A binder to this site on a bacterial bifunctional nuclease family protein must reconcile two kinds of chemistry. Aromatic and aliphatic side chains on the target's strands offer surface to bury, but beside them lie acidic and polar groups that give up water only at a cost.

Target sequence: MPEEYEDPEGNEDLDQPPPFFPKEEGLGLDEPKETTLLEVRVEGVFEDVSNGPTSRFVIVSDEIGRKVPIAIGGFESRAILEAMEGVRPDRPMTHDLVRNIMERLGASLERVAIDDLWNTVYYAKLVLSSDSLDEEILIDARPSDAIALALRFNAPIYMSDAILEQGIEEE

Starting nanobody: QVQLVESGGGLVRTGGSLRLSCAASGSGSRFLLFKWYRQAPGLQREWIATILNNDDKKYASSVEGRFTGSRENEETVYLYLNNLEPEDTAVYYCEVINILTGERYWGQGTQVTVSS

Modelled complex:
């Protein structure tokens, strides 16, 4: 089946590799991104429990106090909080299962990166290493899952400077 | 000093449509959560919609499919009310929550009246 293709050579920055897998087959963003990634830490989870469905956000911050909230679901919120508190439930949750599978296959999570791909939609990448491969493996993930896994592996979390510039600085 | 201005209410016939607006100014934050409520005469205030900072939307079952929220920018959202029925007659309120500080603000409401 022929796919439409791609020769939209809008390469303004020819040295930059694409930072993302294409979201759909055969389509990627034309514009290469030049991103500076800065380490962030998880501050905690904010919940709005007033009338209506609960809304939950994980708050991350960089070294100078810029903060970014990321919308998350209830299961991901629990996974993040449990990892922050060191709680190990009797039954492994999904993120614990993913860690166990990766470890049994000889893989490790080296780091995660959170980027803004489109109109405030945040995407994350897991950067894995494997005993059987010489190169790192990149896997797209929701930021919530990436954070939950990063905490379980004690892996650093990075966020693009562009996203952090939109946050509210402390003081 | 966040200032909330709701607008767009009015009188409309059954089956008609309106667009409500909620504009929050002076917050200094790009991370605002918007919620819409309504209060019909003699009833308690009812949650009807939430518009998240990433533009995800949630609706009460009573309005899902007829009402649509949208975000124009970080400080302004709309609520499109379609296929209005007399039971939709209420004062409609906007609540704004600063996700980073937890501060909450309410507007004074805008009246929607649906006539037979």
């Amino acid at each position: 089946m022929p796919e439409e293709y791609e020769d939209p050579e809008g390469n303004e920055d020819l040295d930059q590799p694409p930072p993302f897998f294409p979201k759909e087959e055969g389509l990627g963003l034309d514009e290469p991104k030049e991103t500076t990634l800065l380490e962030v830490r998880v501050e905690g989870v904010f919940e709005d429990v007033s009338n209506g469905p609960t809304s939950r956000f994980v708050i991350v911050s960089d070294e100078i106090g810029r903060k970014v909230p990321i919308a998350i679901g209830g299961f991901e919120s629990r996974a993040i909080l449990e990892a922050m508190e060191g709680v190990r439930p009797d039954r492994p949750m999904t993120h614990d299962l993913v860690r166990n599978i990766m470890e049994r296959l000889g893989a490790s999570l080296e780091r995660v990166a959170i980027d803004d791909l489109w109109n405030t939609v945040y995407y994350a990448k897991l950067v894995l290493s494997s005993d059987s491969l010489d190169e790192e493996i990149l896997i797209d993930a929701r930021p919530s899952d990436a954070i939950a896994l990063a905490l379980r592996f004690n892996a650093p979390i990075y966020m693009s400077d562009a996203i952090l510039e939109q946050g509210i600085e402390e003081e | 000093q966040v200032q909330l201005v709701e607008s767009g209410g009015g009188l409309v016939r059954t089956g008609g449509s309106l667009r409500l607006s909620c504009a929050a100014s002076g917050s200094g934050s790009r991370f605002l959560l918007f919620k819409w409520y309504r209060q019909a005469p003699g009833l308690q205030r009812e949650w009807i919609a939430t518009i998240l900072n990433n533009d995800d939307k949630k609706y009460a079952s009573s309005v899902e499919g007829r009402f649509t929220g949208s975000r124009e920018n970080e400080e302004t959202v709309y609520l499109y009310l379609n296929n209005l029925e007399p039971e939709d007659t209420a004062v409609y309120y906007c609540e704004v929550i600063n996700i980073l500080t937890g501060e909450r603000y309410w507007g004074q409401g805008t009246q929607v009246t649906v006539s037979s």

Every structure and outcome here is computed, and none has been measured. Numbering is sequential along each chain, with no antibody scheme. Mutations are always in the binder, and the starting design is the first lead.

## Candidate 1: CDR1 and CDR3

In G28A+S29E+L100Y, G28 originally grazes target I168, S29 has no steady partner, and L100 rests against target I59, K67 and P69. The candidate ranks lower. The pose shifts and Y100 keeps only K67, suggesting a poorly fitting ring, though the other mutations may contribute.

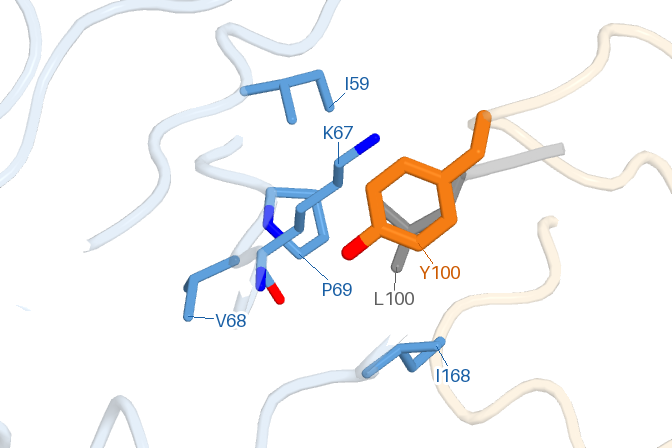
L100Y is shown with the old side chain gray, the new one orange, and target residues including I59, K67 and P69 blue. These views use one predicted model apiece and draw its polar contacts as dashes; the text follows the consensus of the predictions, so the two can differ.

## Candidate 2: Methionine in CDR3

I99M replaces an isoleucine nestled against target F46, F57 and P69. Predicted affinity falls. Methionine loses F46, so a compact, branched side chain probably suits this hydrophobic patch better than a flexible one.

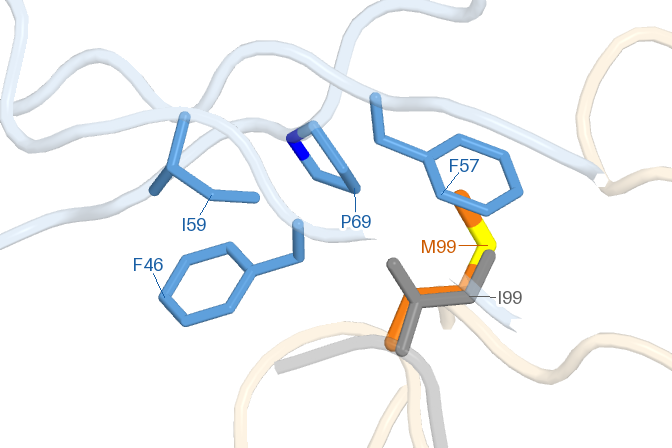
I99M is shown among target F46, F57, I59 and P69.

## Candidate 3: Position 28

G28N adds an amide where glycine brushes target I168. The calculation favors it, and it becomes the current lead. N28 only grazes target Q166 and G167, but the pose shifts: binder L33 reaches target S55, and binder N53 hydrogen-bonds to the target's P69 backbone, while binder K58 loses its bond to target T54. The benefit probably comes from this repositioning.

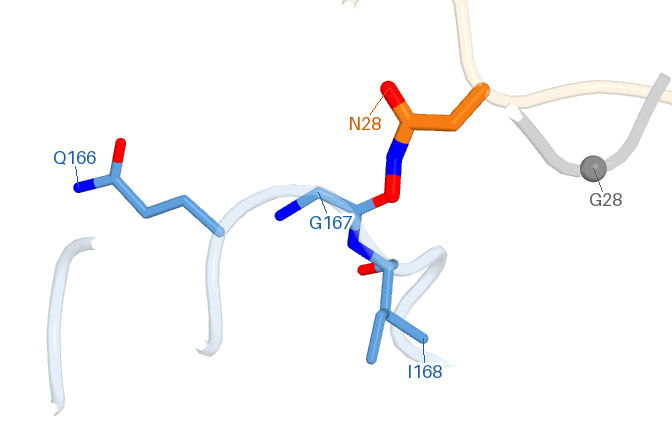
G28N appears near target Q166, G167 and I168, with the old binder laid onto the new pose.

## Candidate 4: Across the three loops

L33I+K58S+N98K alters L33, lying against target D48, S55 and F57; K58, against target P53; and N98, skimming target F46. The modelled interaction gets stronger, making this the current lead. I33 keeps D48 and F57, and S58 keeps P53. K98 forms a salt bridge with target E169, which binder S27 and F31 also engage. Pairing that acid plausibly helps, although no mutation is tested alone.

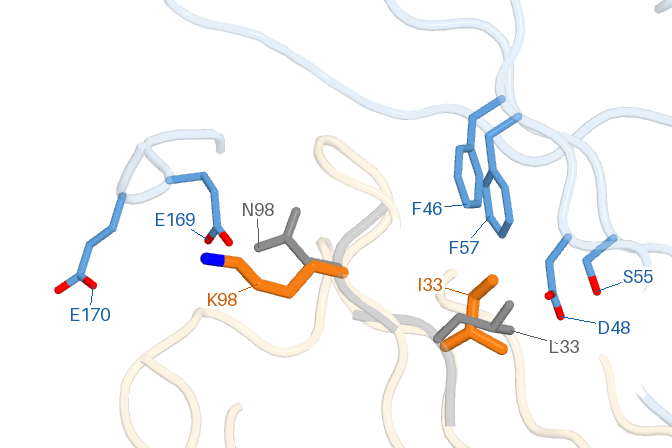
L33I+N98K is shown with target F46, D48, F57 and E169.

## Candidate 5: Two glutamates and an isoleucine

Before L52I+D56E+G102E, L52 contacts target S55, D56 has no steady partner, and G102 grazes target F46. By the model, this candidate is less likely to bind. I52 adds target F57, E56 brushes target A71, and E102 lies against F46. Binder N53 loses F57, however, hinting that I52 disturbs its neighbor.

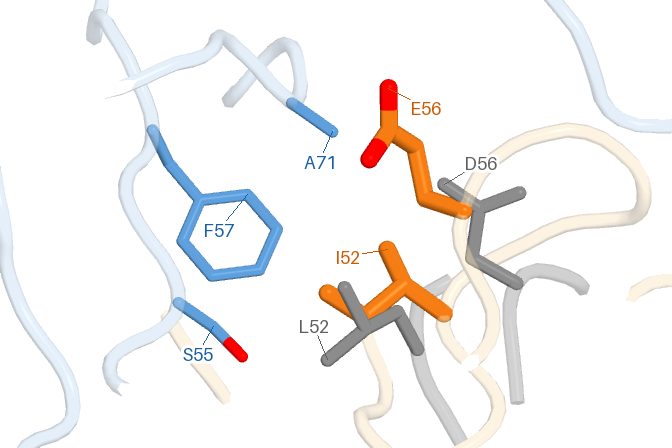
L52I+D56E appears beside target S55, F57 and A71.

## Candidate 6: Threonine in CDR2

L52I+K57T+G102E again changes the residues by target S55 and F46, along with binder K57, which lacks a lasting contact. It ranks below the current lead. I52 trades S55 for target F57, E102 meets F46, and T57 stays free. The pose shifts and binder S27 and F31 leave target E169, a possible cause.

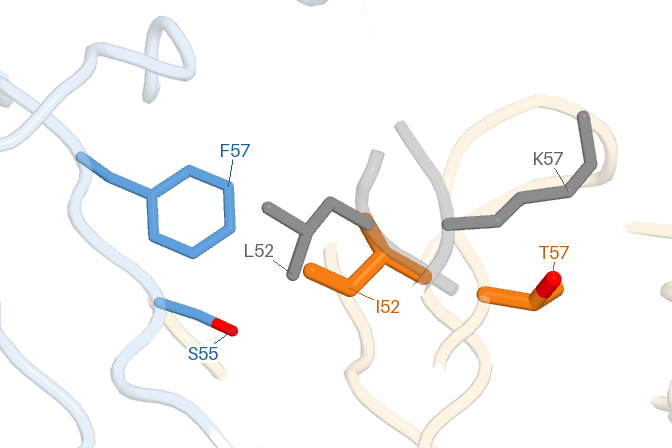
L52I+K57T is shown with target S55 and F57.

## Candidate 7: Moving a CDR2 charge

In N53D+D55G+S58N, N53 starts against target F57 and bonded to the P69 backbone, D55 grazes target T120, and S58 contacts target P53. Predicted affinity falls sharply. In a shifted pose, D53 only skims its partners, G55 has none, and N58 keeps P53. Aspartate's side chain cannot donate a hydrogen bond as asparagine's does, which may explain the loss.

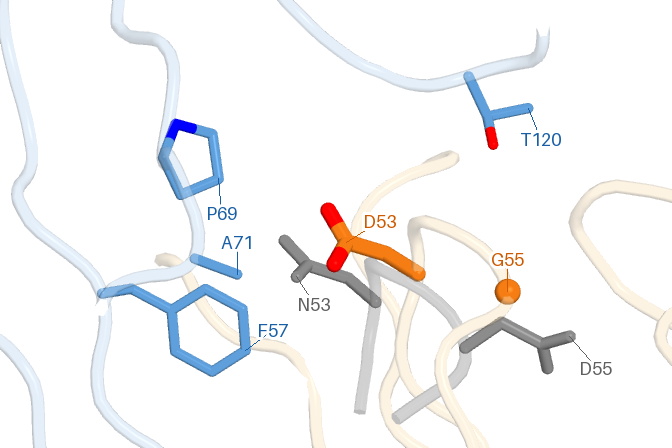
N53D+D55G appears with target F57, P69, A71 and T120.

## Candidate 8: Position 102

G102E alone replaces the glycine at the edge of target F46. The ranking is about level, and the current lead stays. E102 lies against the ring, but an added contact need not bring a predicted gain.

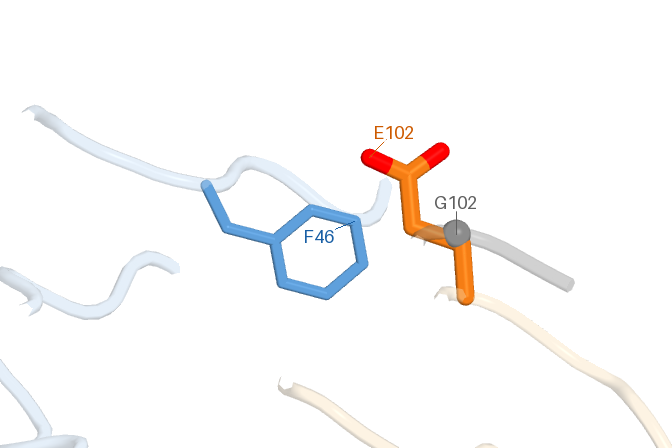
G102E is shown beside target F46.

## Candidate 9: Recombining mutations

L52I+D55G+G102E changes a residue touching target S55 and two grazing target T120 and F46. The calculation has no clear preference, so none is kept. I52 moves to target F57, G55 still brushes T120, and E102 meets F46. Unlike in candidates 5 and 6, contacts elsewhere survive, which may be why L52I is tolerated.

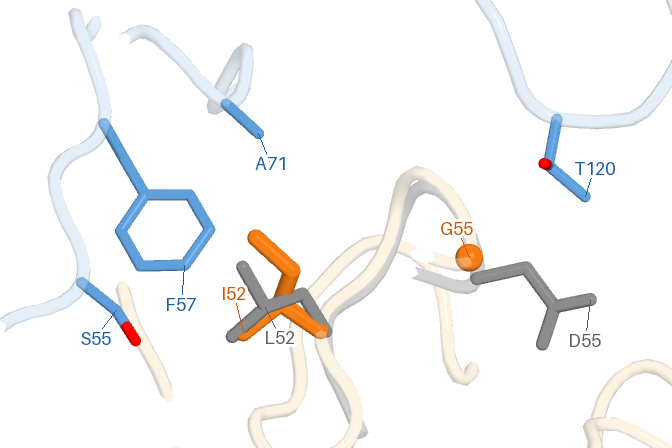
L52I+D55G appears near target S55, F57, A71 and T120.

## Candidate 10: Tyrosine at 97, with CDR1 changes

S27N+N28L+I97Y replaces S27, hydrogen-bonded to target E169; N28, grazing target Q166; and I97, skimming target F46, D48 and S50. It is strongly disfavored by the calculation. N27 loses the bond and L28 merely brushes E169. Y97 presses on D48, while binder I33 loses that acid and binder K35 its bond to the S50 backbone. The ring may crowd this polar cluster.

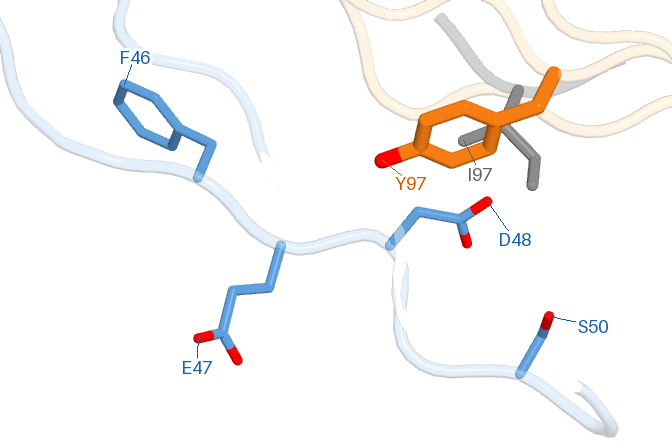
I97Y is shown with target F46, E47, D48 and S50.

## Candidate 11: Larger side chains

G26Y+S27K+S58L enlarges residues that respectively graze target E170, bond to E169 and contact P53. The modelled interaction weakens. Y26 finds no steady partner, K27 only brushes target I168, and L58 keeps P53. Binder K98 also loses its salt bridge, so leaving E169 unpaired may be part of the cost.

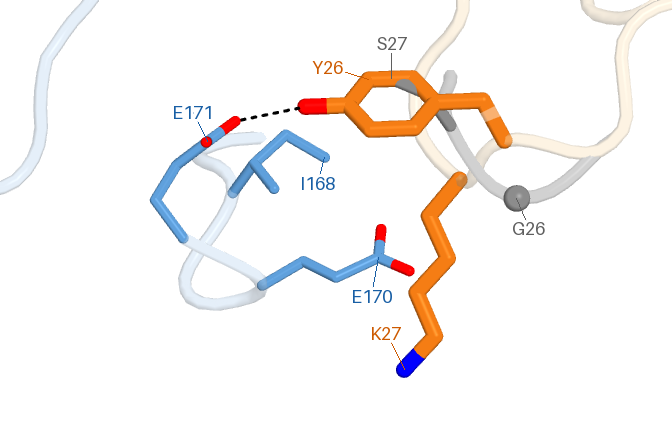
G26Y+S27K appears near target I168, E170 and E171, with the old binder laid onto the new pose.

## Candidate 12: Charge and polarity

In K35R+S58E+I99N, K35 initially pairs with target D48 and bonds to S50 and N51. Binder S58 touches target P53, and I99 covers target F46, F57 and P69. The candidate ranks far lower. No reliable pose emerges, so new contacts cannot be read. Asparagine probably suits the hydrophobic patch poorly, and arginine may not fit lysine's network, but the effects are inseparable.

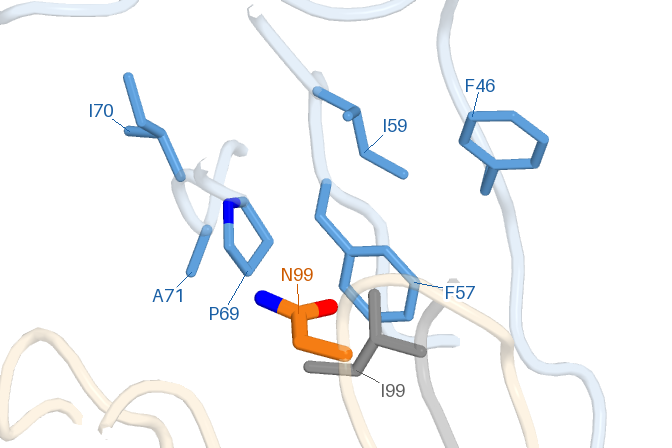
I99N is shown with target F46, F57, I59 and P69.

## Candidate 13: Position 52

L52I alone moves the branch point of the side chain touching target S55. Predicted affinity drops. I52 takes up target F57, while binder N53 loses F57 and its backbone bond to P69, and binder N54 loses target A71. Isoleucine seems to unsettle CDR2, though candidate 9 shows that the cost depends on context.

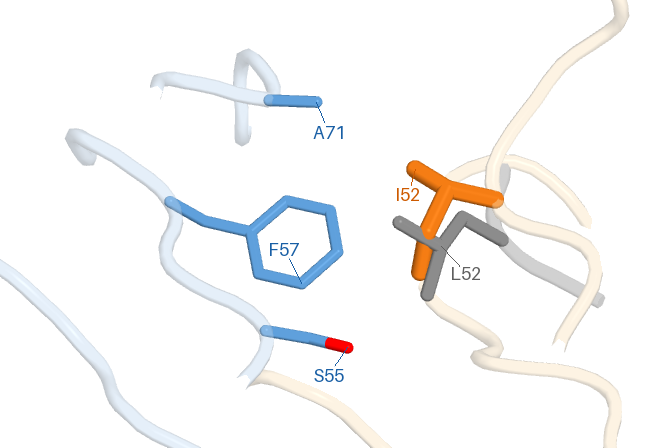
L52I appears beside target S55, F57 and A71.

## Candidate 14: CDR1 and CDR2

R30T+I33Y+N54L replaces R30, bonded to the backbone of target Q166; I33, against target D48 and F57; and N54, touching target A71 and T120. By the model, binding is much less likely. T30 moves to target I168 and L54 to target V121, while Y33 keeps its partners and hydrogen-bonds to D48. The pose shifts and binder S27 and F31 lose target E169, perhaps because tyrosine needs more room, though any of the three could be responsible.

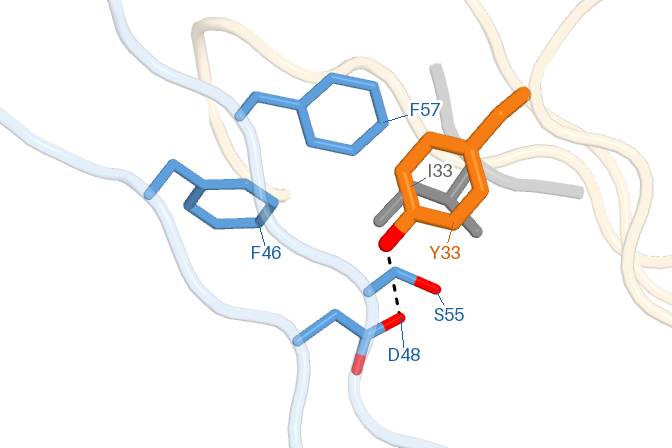
I33Y is shown among target F46, D48, S55 and F57.

## Candidate 15: Two glutamines and a serine

In G26S+G102Q+R104Q, the glycines originally graze target E170 and F46, while R104 forms a salt bridge with target D48 and bonds to S50. Predicted affinity holds about steady, and the current lead remains. S26 and Q104 have no lasting contacts, and Q102 meets F46. Binder K35 still pairs with D48, which may make the arginine dispensable.

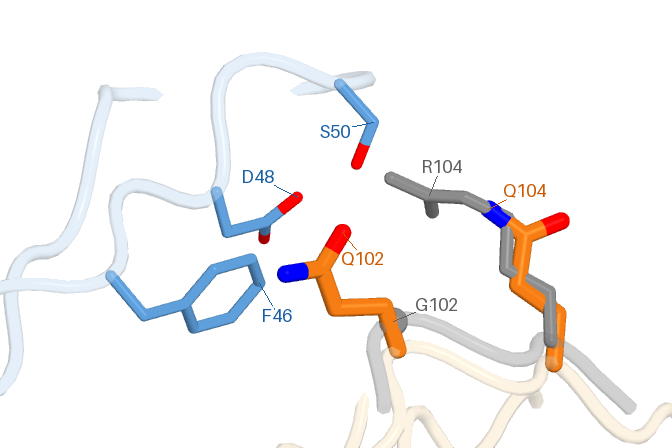
G102Q+R104Q appears with target F46, D48 and S50.

## Candidate 16: Position 55

D55G removes an acid that brushes target T120. It ranks about the same and is not kept. Glycine still grazes T120, suggesting that candidate 7 suffers from its other mutations.

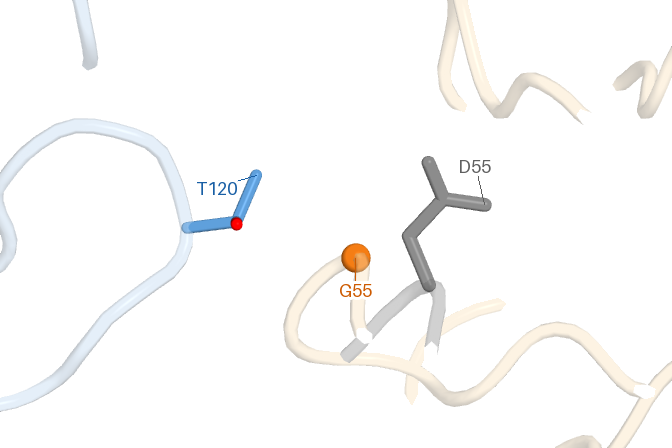
D55G is shown beside target T120.

## What the target wants

The best design is candidate 4, carrying G28N+L33I+K58S+N98K. It ranks far above the start, and its interface is predicted with confidence.

Final sequence: QVQLVESGGGLVRTGGSLRLSCAASGSNSRFLIFKWYRQAPGLQREWIATILNNDDKSYASSVEGRFTGSRENEETVYLYLNNLEPEDTAVYYCEVIKILTGERYWGQGTQVTVSS

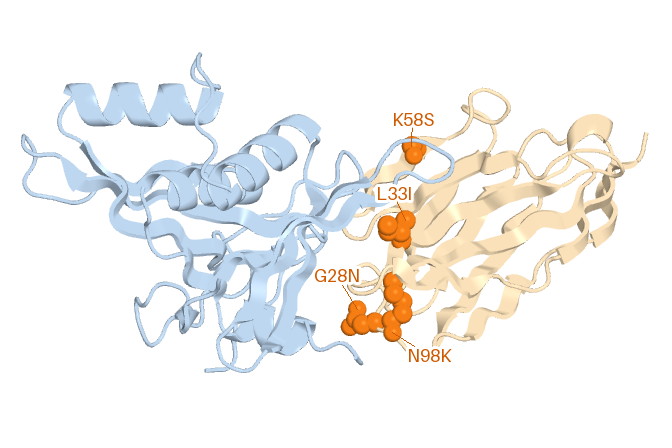
The final complex shows the target in pale blue, the binder in pale orange and the mutated side chains as orange spheres.

The predictions favor compact hydrophobic side chains over the target's strands: binder I99 on F46, F57 and P69, binder I33 on D48 and F57, and binder L100 on I59 and K67. Binder F31 and W47, never varied, cover the target's G167–E169 and N51–P53 stretches.

Around this core, the favored design gives target D48 and E169 a lysine each, at binder positions 35 and 98. It has asparagine at 28, apparently for the pose, and keeps leucine at 52 beside a hydrogen-bonding amide at 53. Binder positions 55, 102 and 104 appear more tolerant. The calculations argue against methionine at 99 and isoleucine at 52 and, less certainly because these come in combinations, against tyrosine at 33, 97 or 100, an acid at 53, or a polar residue at 99.